Shaping a nanobody against PZ12b

A tyrosine on a helix of the bacterial protein PZ12b is the landmark of this site, with nonpolar side chains on one hand and a run of acidic ones on the other.

Target sequence: MKKLTTTKRFLKHYKKRVSDKDDEIFKYVVDKLLKGGKLERKFRDHQLSGDLREFRECHLKNDLLLIYQAFEDEIRLIDIGSHAQLFR

Starting nanobody: QVQLQESGGGSVQPGGSLTLSCAASGYTFSLSRMGWFRQAPGKENEGVAAITPLLGTTTYADSVKGRFTISRDNAKDTVYLRMNSLKPEDTAIYYCASTRSRTGGFGNYKYWGQGTQVTVSS

The two are predicted to dock like this:
């Protein structure tokens, strides 16, 4: 099972942007990532392009996105929010 | 398989201190709310302290506020209970417990350890 790390930015935004209901979905997704499993298609997990290609993105729901890095022994949570919040 | 193992129990005099540890394995500790519970002879199991996984928000029973401190070390998959100013009424078997729920304080814990005895007497 991989290690979980977070950025300060992620924790700040997790507190503000993730409801208790969203937290159930969030923990499901992160648990699968930590176990090295593939996410179901509905989460639209993918590598970002261009200068951001070191990052991955998945959709916890329609407009709640998780930005993360996946290493051999680590999942690093970078940020969380809507598309507008993350990419404006 | 999920395993929780408490340690650090023992006998102390009133006013003394102990620190309990709970080592976790077989599940994702870093995503779990951890709790300490206790059961004194002839009494129901009661919640003592709980801590959330990411934000580290703590909850305490009124009877232990100011005396007990819960903390966690996600690198070691370990939760702690520092107990200061111990009283005879703190005598109990102390249990570590784990749940995936973010809410609920002391409710709905799924995984439990075997317990460690704390005895406070002169």
């Amino acid at each position: 099972m991989k290690k979980l790390t977070t950025t300060k930015r992620f924790l700040k935004h997790y507190k503000k942007r993730v409801s208790d209901k969203d937290d159930e979905i969030f923990k499901y997704v992160v648990d699968k990532l930590l176990k090295g499993g593939k996410l179901e298609r509905k989460f639209r997990d993918h590598q970002l392009s261009g200068d951001l290609r070191e990052f991955r993105e998945c959709h916890l729901k329609n407009d709640l996105l998780l930005i993360y890095q996946a290493f051999e022994d680590e999942i690093r949570l970078i940020d969380i929010g809507s598309h507008a919040q993350l990419f404006r | 398989q999920v395993q929780l193992q408490e340690s650090g129990g023992g006998s102390v005099q009133p006013g003394g201190s102990l620190t309990l540890s709970c080592a976790a394995s077989g599940y994702t500790f870093s995503l779990s709310r951890m709790g300490w519970f206790r059961q004194a002879p002839g009494k129901e199991n009661e919640g003592v302290a709980a801590i959330t996984p990411l934000l580290g928000t703590t909850t305490y029973a009124d009877s232990v506020k100011g005396r007990f401190t819960i903390s966690r070390d996600n690198a070691k998959d370990t939760v702690y209970l520092r107990m200061n100013s111990l009283k005879p009424e703190d005598t109990a078997i102390y249990y570590c417990a784990s749940t995936r729920s973010r809410t609920g304080g002391f409710g709905n814990y799924k995984y439990w350890g075997q317990g460690t005895q704390v005895t406070v007497s002169s």

All structures and binding outcomes here come from computation, not measurement. Residues are numbered sequentially along each chain, without an antibody scheme. Each trial mutates the binder and is compared with the baseline, the best design so far.

Binder L31, in CDR1, rests against target L4, K27, V30 and D31. Is it correct to say that L31F outperforms the baseline in predicted binding? No, it falls far short. No reliable pose emerges, perhaps because the ring is too bulky for this spot.

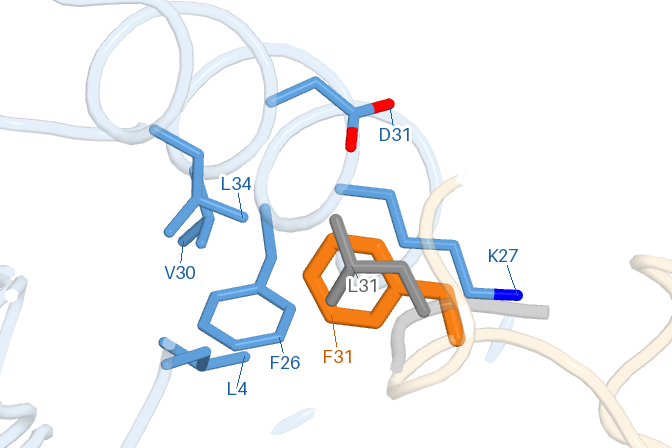
L31F near target L4, K27, V30 and D31, with the old side chain gray, the new one orange and the target's residues blue. Each close-up shows one of several predicted models, with close polar atoms joined by dashes; the text follows the consensus of the predictions, so the two can differ.

Does L31M, replacing the same leucine against those target residues, cost any predicted binding? Yes, a great deal, and again the complex cannot be modelled with confidence. Methionine is close to leucine in size, so the two results together suggest that leucine's branched shape matters as well as its volume.

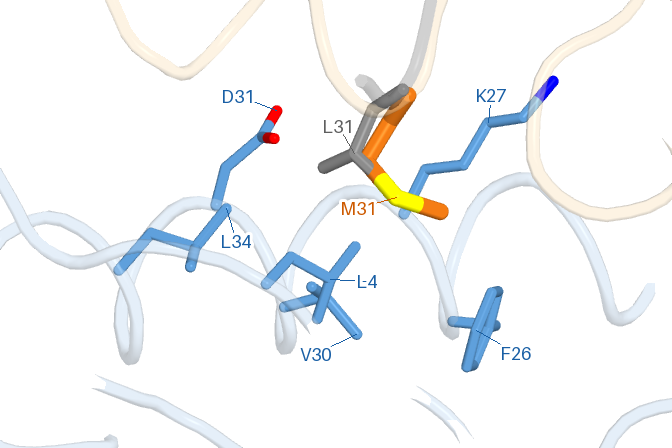
L31M near target L4, K27, V30 and D31.

Binder S101, in CDR3, only grazes target K27. True or false: S101K weakens predicted binding? False; it improves greatly, and this becomes the baseline. The lysine merely brushes target E24 and K27, but binder R100 now packs on target K27 and forms a salt bridge with target D31. R100 gives up a hydrogen bond to that lysine's backbone, and binder L31 leaves target L4. The gain may come from a resettled loop and added positive charge near acidic residues.

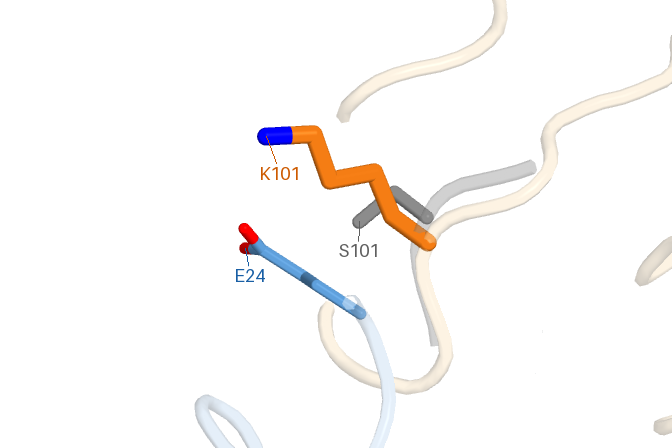
S101K beside target E24.

In CDR2, binder L54 packs on target Y14 and F26. In CDR3, binder R102 lies against target Y14 and D23, hydrogen-bonds to the V18 and S19 backbone, and pairs with D20. Does L54F+R102N outperform the baseline? No, it is predicted to bind less well. The phenylalanine also reaches target L4, T6 and L11, but the asparagine makes only glancing contacts, and binder L55 loses target L11 and Y14. Losing the arginine's polar bonds may outweigh the extra packing, though the mutations cannot be judged separately.

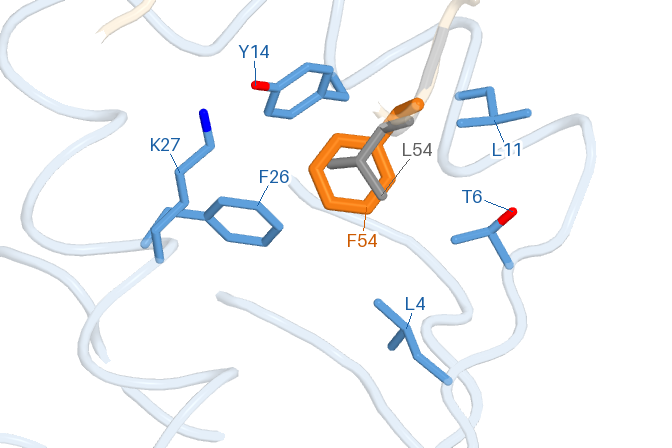
L54F among target L4, T6, L11, Y14 and F26.

Does L54V alone damage the interface, where the leucine spans target Y14 and F26? Yes, predicted binding suffers. Valine keeps only Y14, and binder R102 stops packing on that tyrosine. The shorter side chain seems unable to bridge the two aromatic rings.

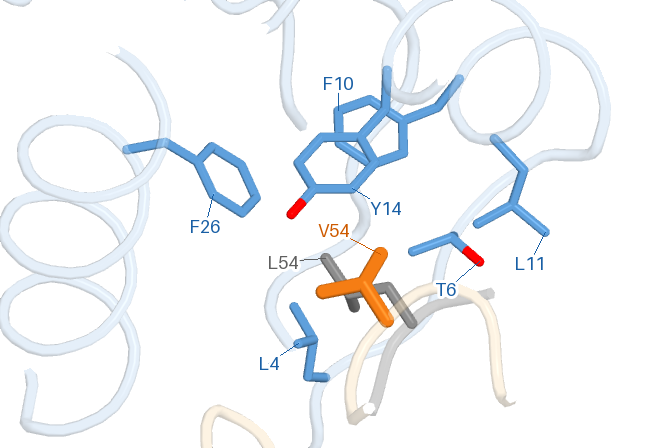
L54V near target L11, Y14 and F26.

Binder T28, in CDR1, touches target M1 and hydrogen-bonds to target D31, while binder L55, in CDR2, covers target L11, Y14 and K15. Is T28H+L55I a predicted improvement? No, it is a large regression, with no dependable pose. Histidine may not reproduce the threonine's hydrogen bond, but either mutation could be responsible.

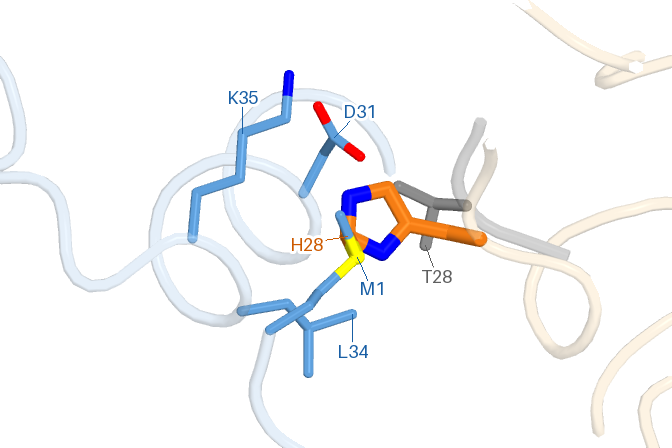
T28H near target M1, D31, L34 and K35.

Binder R100, in CDR3, packs on target K27, bonds to it through the binder's backbone, and forms a salt bridge with target D31. Is it correct that R100W outperforms the baseline in predicted binding? Correct, and it is carried forward with S101K. Tryptophan keeps the backbone bond and packs on both target residues, while binder L31 gains its own backbone bond to target K27. A broad ring against the lysine's hydrocarbon stem apparently more than repays the lost salt bridge.

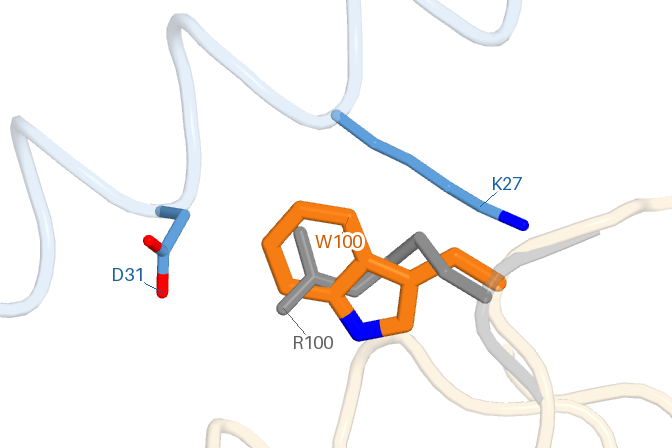
R100W beside target K27 and D31.

Binder L55 still covers target L11, Y14 and K15. Does L55A cost any predicted binding? Yes, the loss is large, and no convincing pose remains. A lone methyl group is probably too small to cover this largely nonpolar patch.

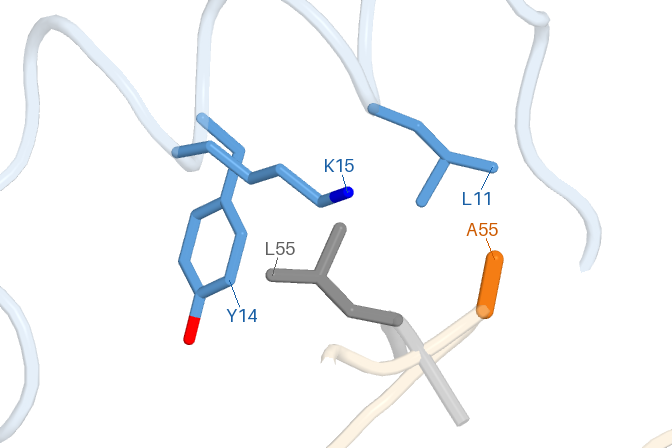
L55A near target L11, Y14 and K15.

Binder L54 still meets target Y14 and F26. True or false: L54V weakens predicted binding now that the baseline carries R100W? True, and this time by a wide margin. Valine again misses F26, and binder L55 loses target L11, suggesting that the neighboring leucines support each other's fit.

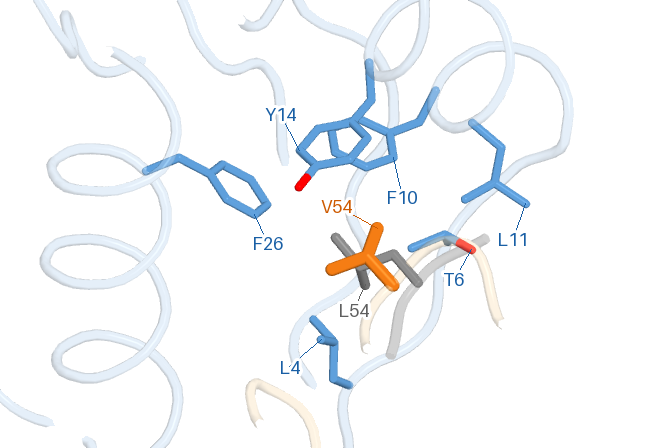
L54V near target L11, Y14 and F26, in the binder carrying R100W.

Binder T28 contacts target M1 and D31, and binder L54 contacts target Y14 and F26. Does T28H+L54I outperform the baseline? No, it is predicted to do far worse, and its placement is uncertain. Both T28H variants lose their pose, which casts suspicion on the histidine, but it is never tested alone.

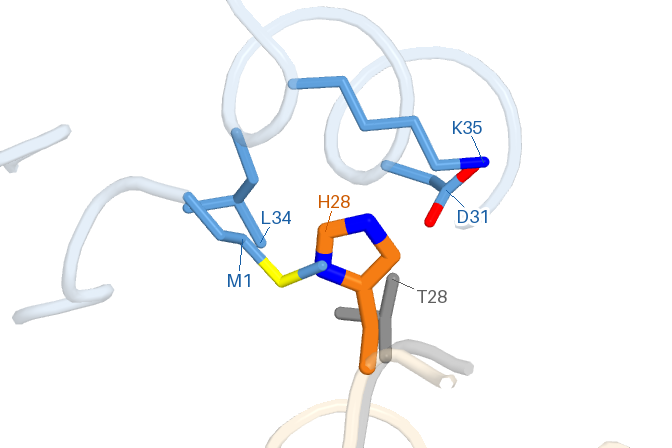
T28H, from T28H+L54I, near target M1, D31, L34 and K35.

Binder R102 bonds to the target backbone at V18 and S19, pairs with D20 and packs on D23. Does R102V damage the interface? Yes, predicted binding suffers badly, with no trustworthy pose. Valine has neither the reach nor the charge to serve this acidic stretch, which likely explains the loss.

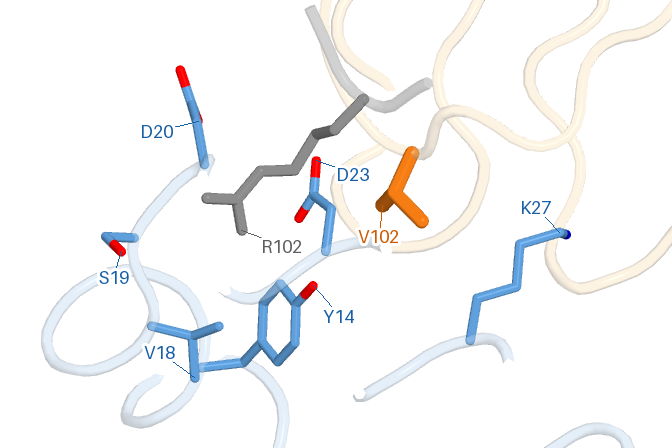
R102V near target Y14, V18, S19, D20 and D23.

Binder Y27, in CDR1, skims target M1, and binder L55 lies on target L11, Y14 and K15. Is Y27K+L55I a predicted improvement? No, it is a regression. The new lysine finds no steady partner, and isoleucine keeps target Y14 and K15 but misses L11, although binder T103 gains a hydrogen bond to target D20. The missing packing may contribute, as may removing the tyrosine.

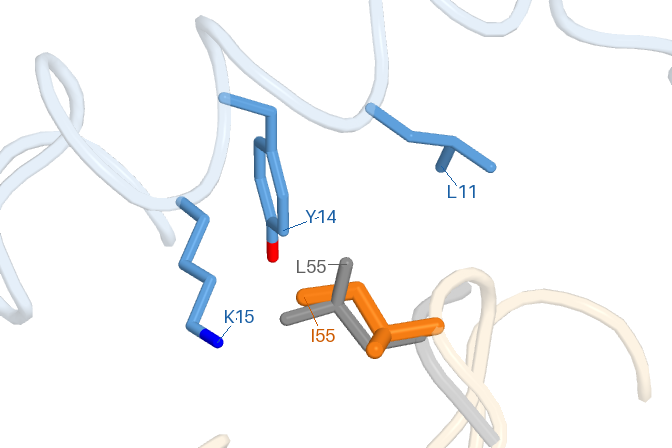
L55I near target L11, Y14 and K15.

Binder S30, in CDR1, packs on target L4, and binder P53, in CDR2, just brushes target K27. Is it correct that S30A+P53A outperforms the baseline in predicted binding? Correct, and both mutations join the baseline. Binder A30 hardly reaches target L4, A53 has no steady contact, and binder T103 gains a hydrogen bond to target D20. That bond also appears with Y27K+L55I, so the contacts do not clearly explain the gain, and neither alanine can be credited alone.

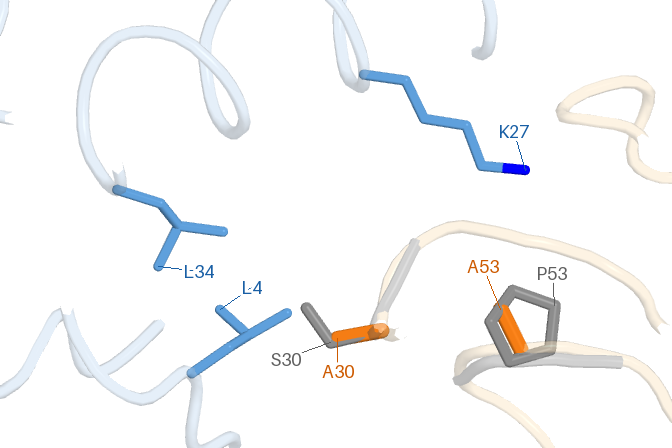
S30A+P53A near target L4, K27 and L34.

Binder L54 sits on target Y14 and F26, while binder R102 engages target Y14, V18, S19, D20 and D23. Does L54F+R102Q cost any predicted binding? Yes, a great deal. Phenylalanine adds target L4 and T6, but glutamine only packs on target K27, and binder L55 loses target Y14. As with L54F+R102N, a neutral amide seems a poor substitute for arginine, though the ring may also displace L55.

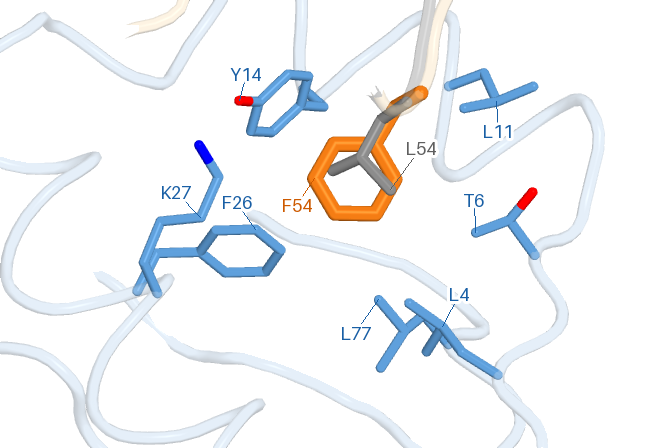
L54F, from L54F+R102Q, among target L4, T6, L11, Y14 and F26.

Binder Y109, in CDR3, has no lasting contact with the target. True or false: Y109F weakens predicted binding? False; it is about the same, and the baseline stays. Phenylalanine makes no steady contact either, so the hydroxyl appears to matter little.

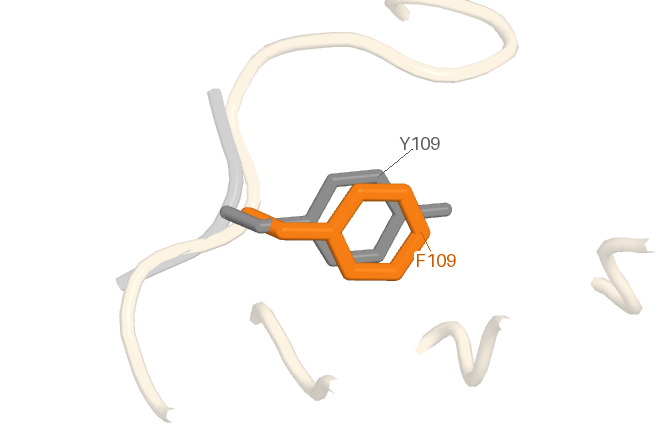
Y109F, with no target residue close enough to be drawn.

Binder A30 lightly touches target L4, and binder L55 packs on target L11, Y14 and K15. Does A30T+L55Y outperform the baseline? No, it is predicted to bind far less well. Threonine packs on target L4, and tyrosine keeps the leucine's partners while adding a hydrogen bond to the target's K15 backbone. Binder R102 loses its bond to target S19. The larger side chains might shift the binder, but the contacts scarcely account for so large a drop.

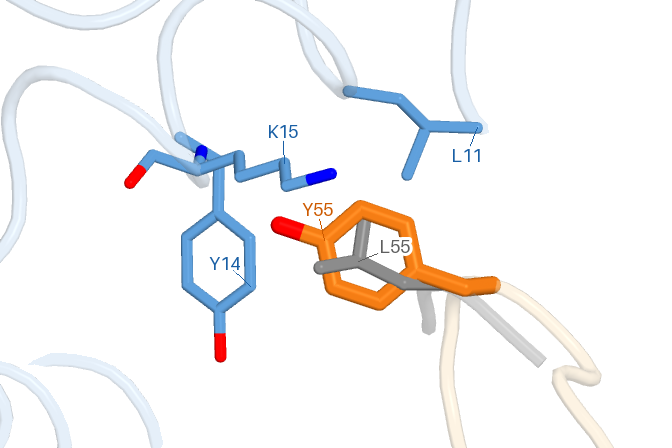
L55Y near target L11, Y14 and K15.

The best design overall carries S30A+P53A+R100W+S101K. It has a confidently modelled interface and is predicted to bind far better than the start.

Final nanobody: QVQLQESGGGSVQPGGSLTLSCAASGYTFALSRMGWFRQAPGKENEGVAAITALLGTTTYADSVKGRFTISRDNAKDTVYLRMNSLKPEDTAIYYCASTWKRTGGFGNYKYWGQGTQVTVSS

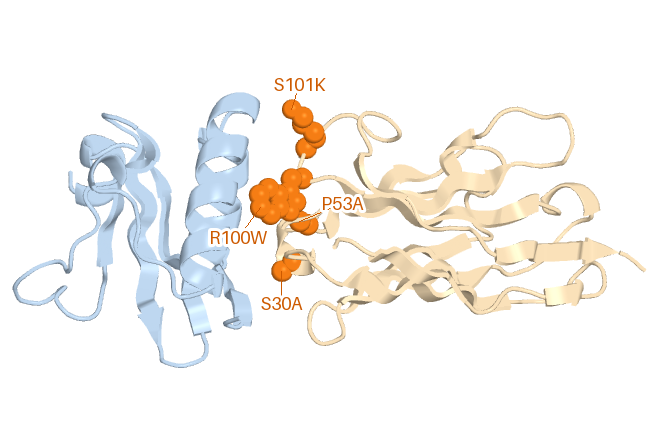
The whole final complex, with the target pale blue, the binder pale orange and the side chains that differ from the start as orange spheres.

For this target, the predictions favor leucines at binder positions 54 and 55, covering target L11, Y14, K15 and F26, and another at 31 against target K27, V30 and D31. They favor a long, positive arginine at 102 for the target stretch from V18 to D23, where binder T103 also bonds to D20. Tryptophan is preferred at binder position 100, against target K27 and D31, with lysine at 101 near target E24. Binder T28 supplies a hydrogen bond to target D31, and alanines at binder positions 30 and 53 help as a pair.

The predictions argue against shortening either CDR2 leucine, putting phenylalanine or methionine at binder position 31, or making 102 neutral. Histidine at 28 and aromatic rings at 54 or 55 appear only in losing pairs, so they call for caution. Extra contacts alone are a poor guide, especially when they come at the expense of the arginine's bonds.